A phenylalanine projects from a helix of the target, an HTH cro/C1-type domain-containing protein from Nostocales, near the middle of a long binding site. To one side lie a few strands and more aromatic rings, and to the other runs a helical surface of leucines and alanines edged with charge. A 68-residue minibinder lays two helices along this site.

Target sequence: MSLLRNEPSDWQSDPETSYIPIYHKGSLVGFFKQEYVNEILYFLNEEEVLKKALKKACGDLLKKTGGDTSKVNYLVQKYIKVSERPKYGTRAIALLLQERQKELDLNNQEFAKFCDTFKISPTELNNIYAGEAIDDNLLAPISRVLGISKERVQEVRDGGEAQTGT

Starting binder: GIEPADEVLVEYKQVMRELLAQLLEAQQAGDDERAEETLQRMREAKPYYRARFDRALAEFEEEEERLN

In silico complex, binder last:
């Protein structure tokens, strides 16, 4: 006695289970289930969409200002490379202080005295340049030296992560 | 602070590489639930980072126009 479903087939395939390679710049990343691959490529190709949008925005600005449109790739590379500059954290604060020192045309000794007048001791200034964490009690002094709001200083110090109260 | 559009793009690339590695690990472990959760995070990340990028680009264009 047999039912159709109980008969084994000697030859079978499973067309619903296949793994497809994904490459990045010619290097194999891995094998992914076919059902995931189109979504994965859609998400990864978004990088190129965003890069093209940035290039277009730079080109549009150059046209509006009468600038040289041949520099569109230069502007795109400039803004891509800006990611190497610190945007947040102690290093970002240190960069702002160094730029302020140059604006004021002060040598290192003069700038240290200037900061000390605003209650940033030379030791604290050196600790900031060394990348040490900046205590909350320094936010107001740094704000006064930089000429920006205390809230802006705090945003620069903390803005690389979702801010949570301490 | 104005968020640079290229920093948003770099962060998107990093997040997607991390999620892709996690998806591969879940597949290799046969963990279908974790694989689907990881794919869902990728689905959510794309519009989130696109919105951040669009805001950063609009602010960049606005600031450049003020300087000219």
């Amino acid at each position: 006695m047999s039912l159709l479903r109980n008969e084994p087939s000697d030859w079978q395939s499973d067309p619903e289970t296949s793994y497809i390679p994904i490459y990045h710049k010619g290097s194999l990343v891995g094998f992914f289930k076919q059902e995931y691959v189109n979504e994965i490529l859609y998400f990864l190709n978004e990088e190129e969409v965003l890069k093209k949008a940035l290039k277009k925005a730079c080109g549009d600005l150059l046209k509006k200002t009468g600038g040289d449109t041949s520099k569109v790739n230069y502007l795109v590379q400039k803004y891509i490379k800006v990611s190497e500059r610190p945007k947040y954290g102690t290093r970002a604060i240190a960069l702002l202080l160094q730029e302020r020192q140059k604006e004021l045309d002060l040598n290192n000794q003069e700038f240290a005295k200037f900061c000390d007048t605003f209650k940033i001791s030379p030791t604290e200034l050196n600790n900031i340049y060394a990348g040490e964490a900046i205590d909350d009690n320094l936010l107001a002094p740094i704000s006064r030296v930089l000429g920006i709001s205390k809230e802006r200083v705090q945003e620069v110090r903390d803005g690389g992560e979702a801010q949570t109260g301490t | 602070g104005i968020e640079p559009a290229d920093e948003v793009l770099v962060e998107y690339k990093q997040v997607m590489r991390e999620l892709l590695a996690q998806l591969l690990e879940a597949q290799q472990a046969g963990d279908d639930e974790r694989a689907e959760e990881t794919l869902q995070r990728m689905r959510e990340a794309k519009p989130y980072y696109r919105a951040r990028f669009d805001r950063a680009l609009a602010e960049f264009e606005e600031e450049e126009e003020r300087l000219n």

All structures and outcomes here are computed rather than measured, with each effect on binding judged from a predicted complex and the quality of its interface. In the starting model the phenylalanine, target F43, is surrounded by binder M16, M42, R43 and K46. Each variant is made from the incumbent, the best design so far, and compared with it.

The first variant combines L39P and L57S in the binder's second helix. L39 rests against target Y36, and L57 against target A53, L54 and A57. The binder bearing both is predicted to fall far short of the incumbent, and it cannot be placed reliably on the target. Proline probably distorts the helix while serine gives up a nonpolar contact, but their shares of the loss cannot be separated.

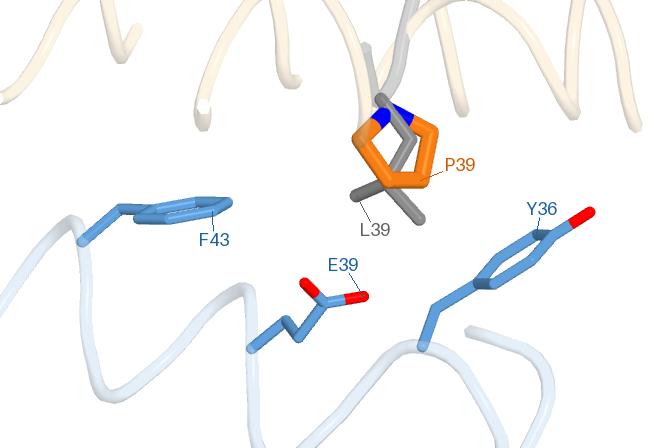
L39P on the incumbent's pose, with the old side chain gray, the new one orange and target Y36, E39 and F43 blue. Here and below, any dashes link polar atoms that lie close in one sampled model; the text follows the consensus of the predictions, so the two can differ.

E7R reverses a charge in the first helix, where E7 only grazes target S83. The change leaves predicted affinity about the same and is not kept. The arginine finds no lasting partner, which suggests that charge matters little at this peripheral position.

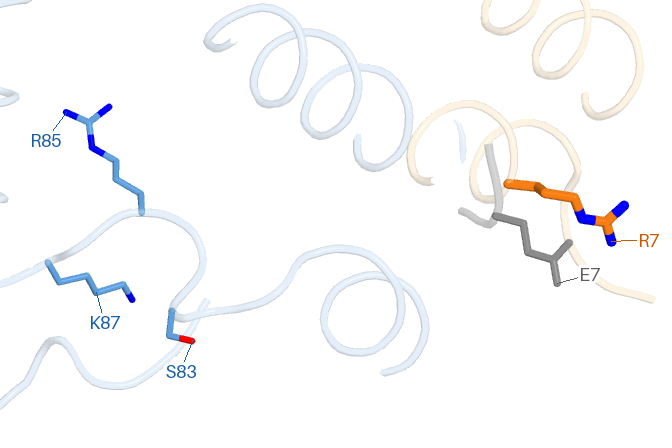
E7R beside target S83, R85 and K87.

L39N alters only the leucine that meets target Y36. This variant is expected to leave the binder less able to bind, and its placement is uncertain. Asparagine is close to leucine in size but is polar and less suited to a helix, so it likely makes a poorer neighbor for the ring.

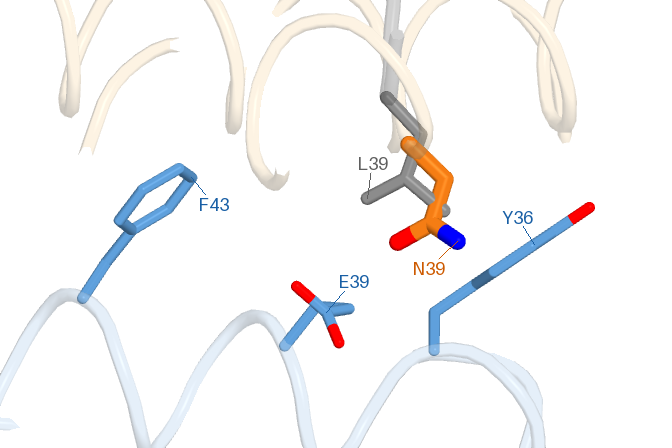
L39N with target Y36, E39 and F43.

G1S changes the binder's free amino terminus, and the accompanying L24S changes a first-helix residue lying over target G30 and F32. The binder bearing the pair is predicted to perform like the incumbent, and neither is retained. S1 stays clear of the target while S24 still reaches F32, so a large side chain seems unnecessary at position 24.

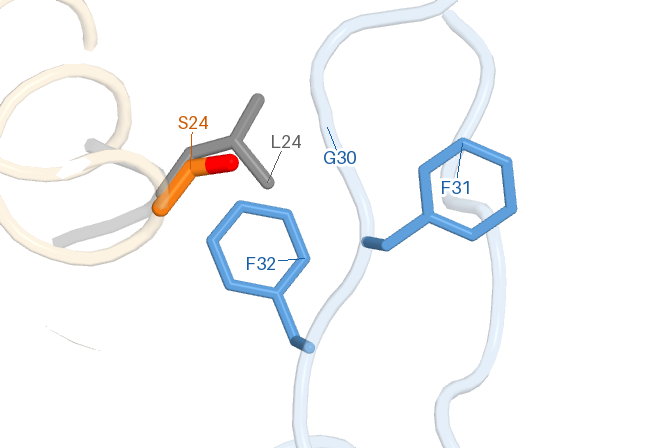
L24S near target G30, F31 and F32, with the old binder laid onto the new pose.

L20F enlarges a first-helix residue nestled among target V29, F32 and I40. The change decreases the binder's predicted affinity, and no dependable arrangement of the complex emerges. Both residues are hydrophobic, so shape is the likely difficulty: a rigid ring may not fit the space that leucine fills.

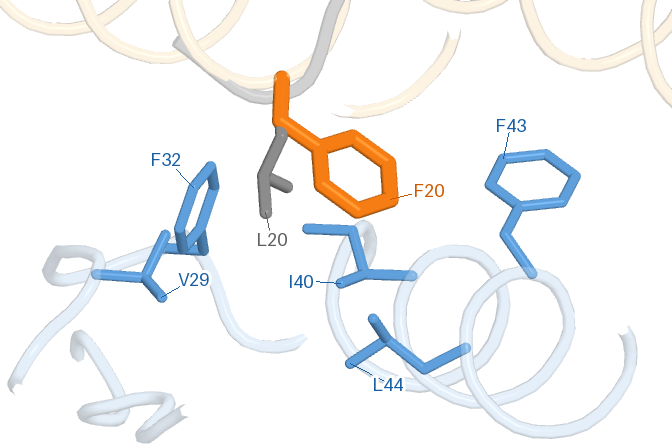
L20F among target V29, F32, I40, F43 and L44.

Y12N and R43Q come together, one in each helix. Y12 hydrogen-bonds to the backbone of target F43 and lies along target E46 and E47, while R43 touches F43 and forms a salt bridge with target E39. The variant is expected to be far less able to bind, and its model is too uncertain to assign contacts. The shorter amides plausibly weaken polar anchors on both sides of the phenylalanine.

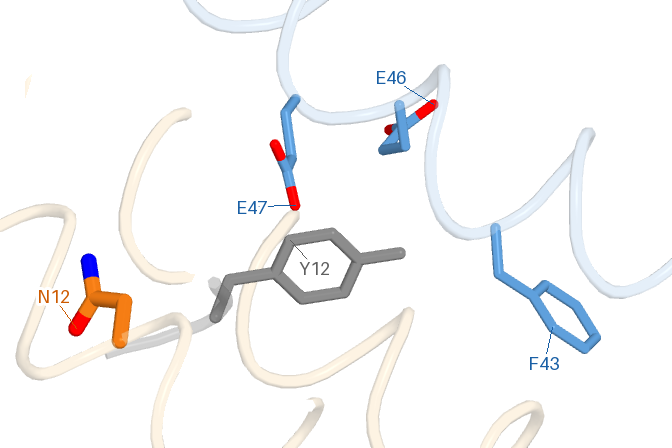
Y12N on the incumbent's pose, with target F43, E46 and E47.

Y12N alone replaces that same backbone-bonded tyrosine and leaves binder R43 in place. This binder is predicted to underperform the incumbent, again without a trustworthy placement. Asparagine can donate a hydrogen bond, but probably lacks the reach and broad face of tyrosine. The loss is smaller than with the pair, suggesting that R43Q carries a cost of its own.

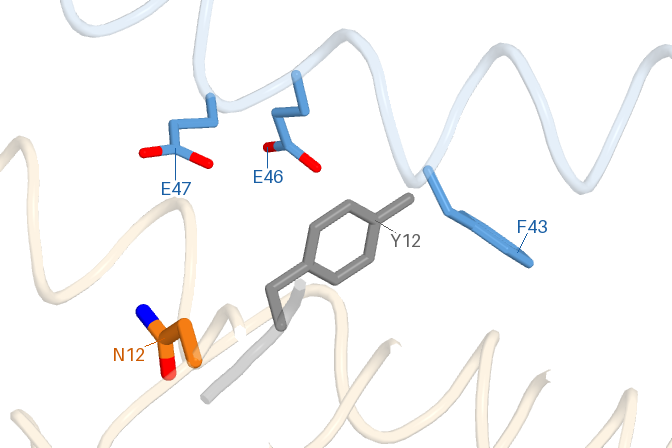
Y12N facing target F43, E46 and E47.

L24I moves the branch point of the side chain over target G30 and F32. The change does not appreciably alter computed affinity, so the starting design remains the incumbent. Isoleucine keeps the F32 contact and loses G30, as serine does, which implies that the glycine contact contributes little.

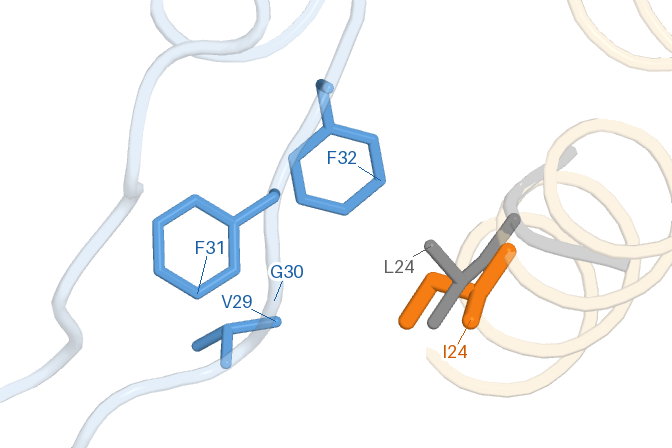
L24I beside target V29, G30, F31 and F32.

E61Y lies toward the end of the second helix, where E61 touches target A57. The variant is expected to be better able to bind, and it becomes the incumbent. Y61 lies against target A57 and D60 and hydrogen-bonds to the latter. A neutral donor with a ring probably suits this alanine and aspartate better than another acid does. The binder also shifts, bringing its I2 onto target L54 and drawing its F60 away from target C58 and Y79, so the gain may not be wholly local.

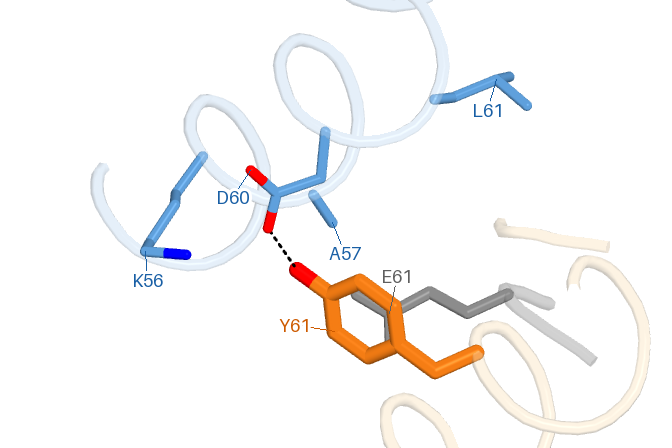
E61Y with target K56, A57, D60 and L61.

Y12E puts an acid in place of the tyrosine, which in the new incumbent touches target E46 and still bonds to the F43 backbone. The binder bearing it is predicted to underperform by a wide margin and has no well-defined bound position. Glutamate cannot donate a hydrogen bond as the tyrosine hydroxyl can, and repulsion from target E46 and E47 may explain why it costs more than asparagine.

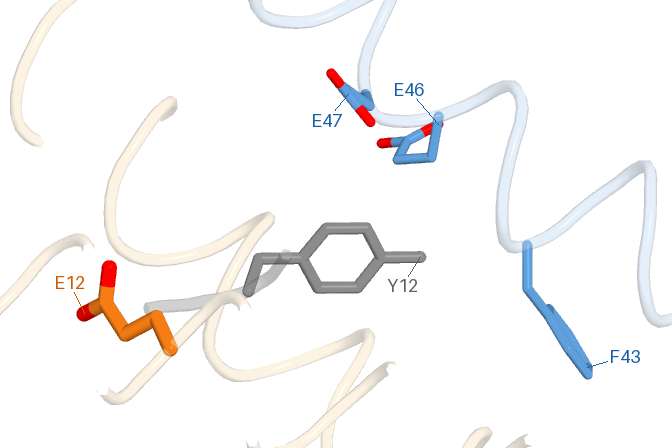
Y12E on the incumbent's pose, beside target F43, E46 and E47.

Y61L exchanges the tyrosine contacting target A57 and D60 for an aliphatic residue. The change decreases modelled affinity, and tyrosine stays. In a shifted pose the leucine meets target A57 and the target's own L61, but no longer D60. Hydrophobicity alone apparently cannot replace the ring and its hydrogen bond.

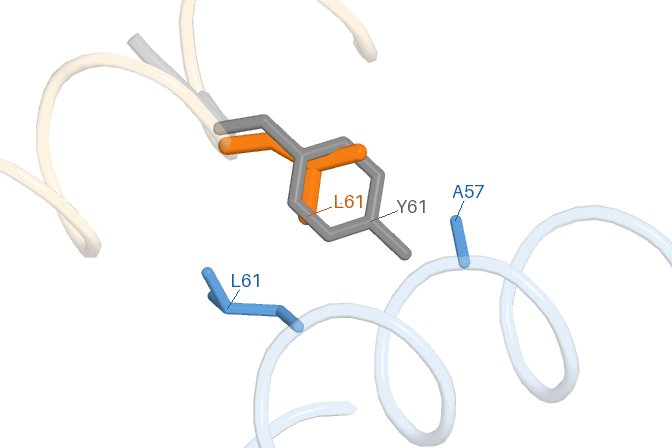
Y61L near target A57 and L61, with the old binder laid onto the new pose.

Q27W alters a glutamine late in the first helix that hydrogen-bonds to the backbone of target F31 and K33, amid target Y19, F32 and Y36. The variant is expected to be less able to bind, and where it sits is unresolved. Despite the aromatic surroundings, this spot probably needs the slim amide, which can both donate to and accept from a strand's backbone.

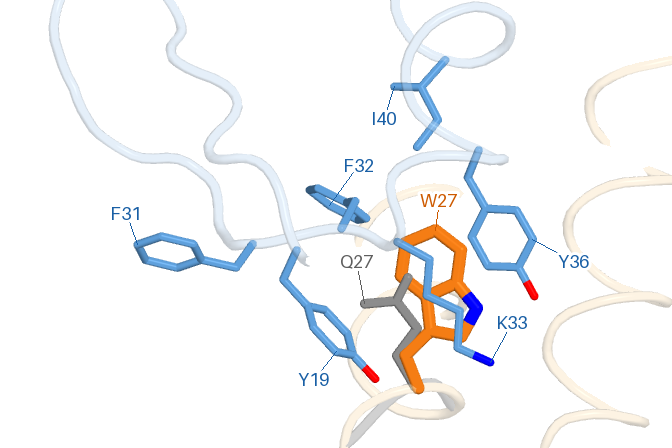
Q27W on the incumbent's pose, among target Y19, F31, F32, K33 and Y36.

L9R and Y61H change both helices at once. L9 touches target L50 and K51, and Y61 engages target A57 and D60. The binder bearing both is predicted to perform like the incumbent, which stands. R9 forms salt bridges with target E47 and E84, though it approaches the like charge of K51, while H61 makes no persistent contact. A gain at one position may offset a loss at the other, but neither mutation is tested alone.

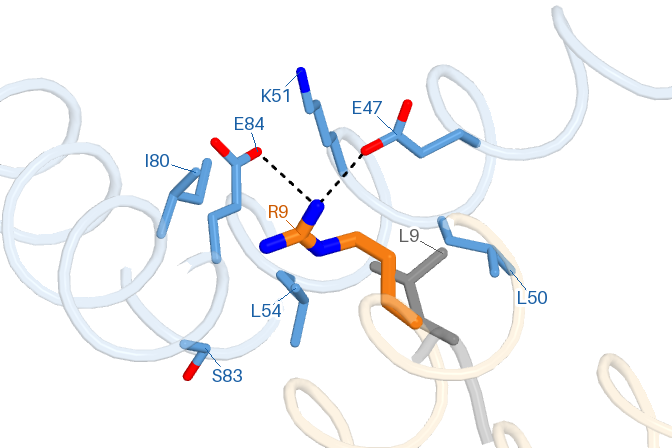
L9R with target E47, L50, K51, I80 and E84.

L24V is paired with E64L. L24 touches target F32, while E64, near the end of the second helix, meets target L61 and makes a backbone hydrogen bond with target K64. Together the changes increase predicted affinity, and both are carried forward. V24 keeps the F32 contact, L64 lies against target D60, L61 and K64, and binder L67 now reaches K64 too. Removing an acid near D60 while covering a leucine is a plausible benefit, although no variant isolates either mutation.

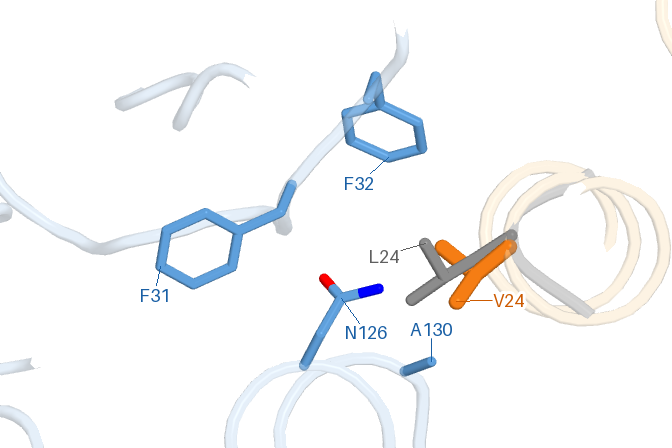
L24V near target F31 and F32, with the old binder laid onto the new pose.

Q14M changes a first-helix residue with no regular partner on the target. The variant is expected to be about as able to bind as the incumbent and is set aside. Methionine reaches target R91, but this contact outside the main site seems to add little.

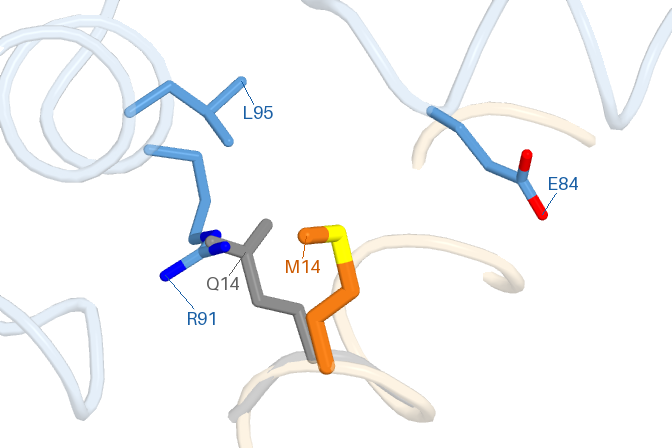
Q14M with target E84, R91 and L95.

E3G removes a side chain that leans on target Y79 at the start of the first helix. The binder bearing it is predicted to match the incumbent, and E3 remains. Glycine loses the contact, which suggests that the glutamate draws little benefit from the ring.

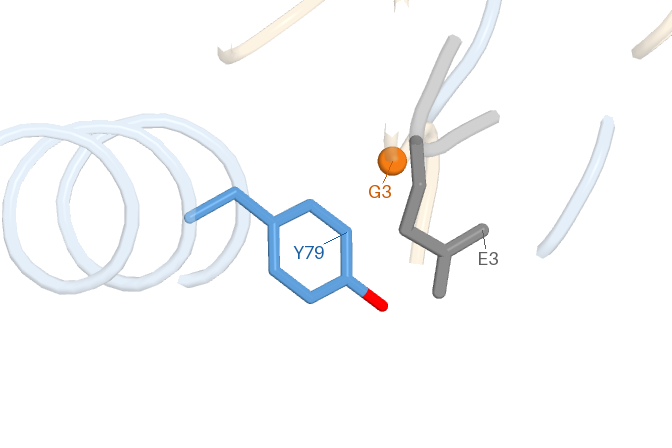
E3G beside target Y79.

E18A trims a first-helix glutamate that has no sustained contact with the target. The change leaves computed affinity essentially unaltered and is not adopted. Alanine is equally uninvolved, as fits a position outside the interface.

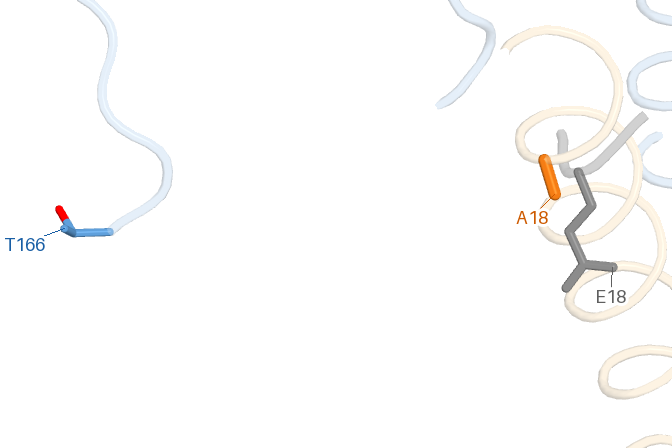
E18A with target T166.

D6F replaces an aspartate that touches target Y79 early in the first helix. The variant is expected to leave the binder better able to bind, and it becomes the incumbent. F6 settles among target L54, C58, V76, Y79 and I80. Binder I2 loses its contact with L54, and binder V10 gains target S83 and E84. The ring probably fills a hydrophobic pocket where a carboxylate would be costly to bury.

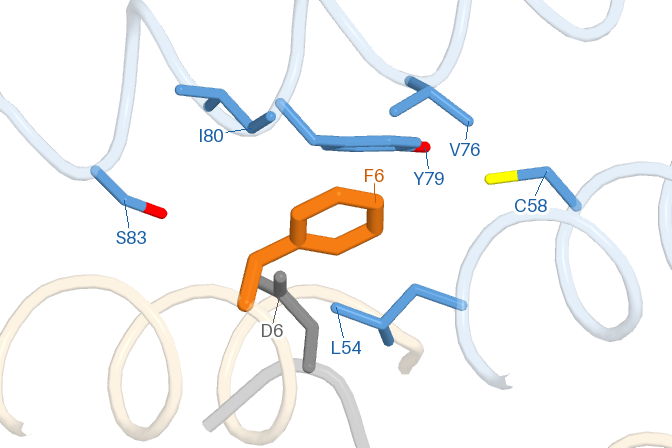
D6F among target L54, C58, V76, Y79 and I80.

This last variant is the best overall. It carries D6F, L24V, E61Y and E64L, its modelled interface is confident, and it is predicted to bind far better than the starting design.

Final binder: GIEPAFEVLVEYKQVMRELLAQLVEAQQAGDDERAEETLQRMREAKPYYRARFDRALAEFYEELERLN

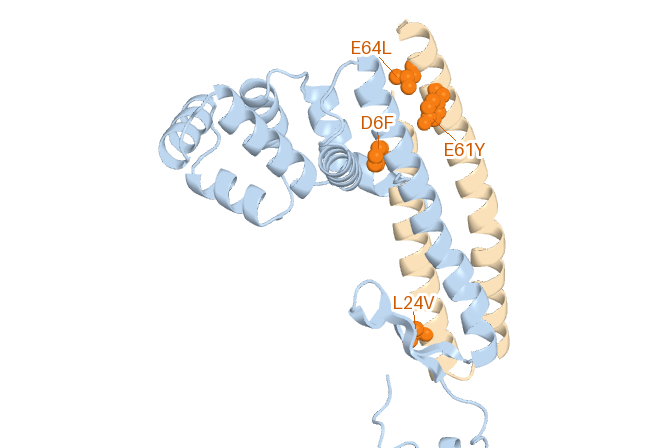
The final complex, with the target pale blue, the binder pale orange and side chains that differ from the start as orange spheres.

For this target, the predictions favor a long hydrophobic face secured by a few well-placed polar groups. At the center they favor tyrosine at binder position 12, bonded to the backbone of target F43, probably supported by the salt bridge from binder R43 to target E39. Toward the strands, they favor leucines at binder positions 20 and 39 against target F32 and Y36, and glutamine at 27 to pair with the strand backbone. Along the target's helices, they favor phenylalanine at binder position 6 for the pocket around Y79, and tyrosine at 61 as a partner for D60. Leucine at binder position 64 is favored at least in company with valine at 24.

Binder positions 3, 7, 14, 18 and 24 tolerate the substitutions tried, so an added or lost contact at the margins need not change predicted binding. The predictions disfavor larger rings at binder positions 20 and 27, a shorter polar residue or especially an acid at 12, asparagine and probably proline at 39, and leucine in place of the hydrogen-bonding ring at 61.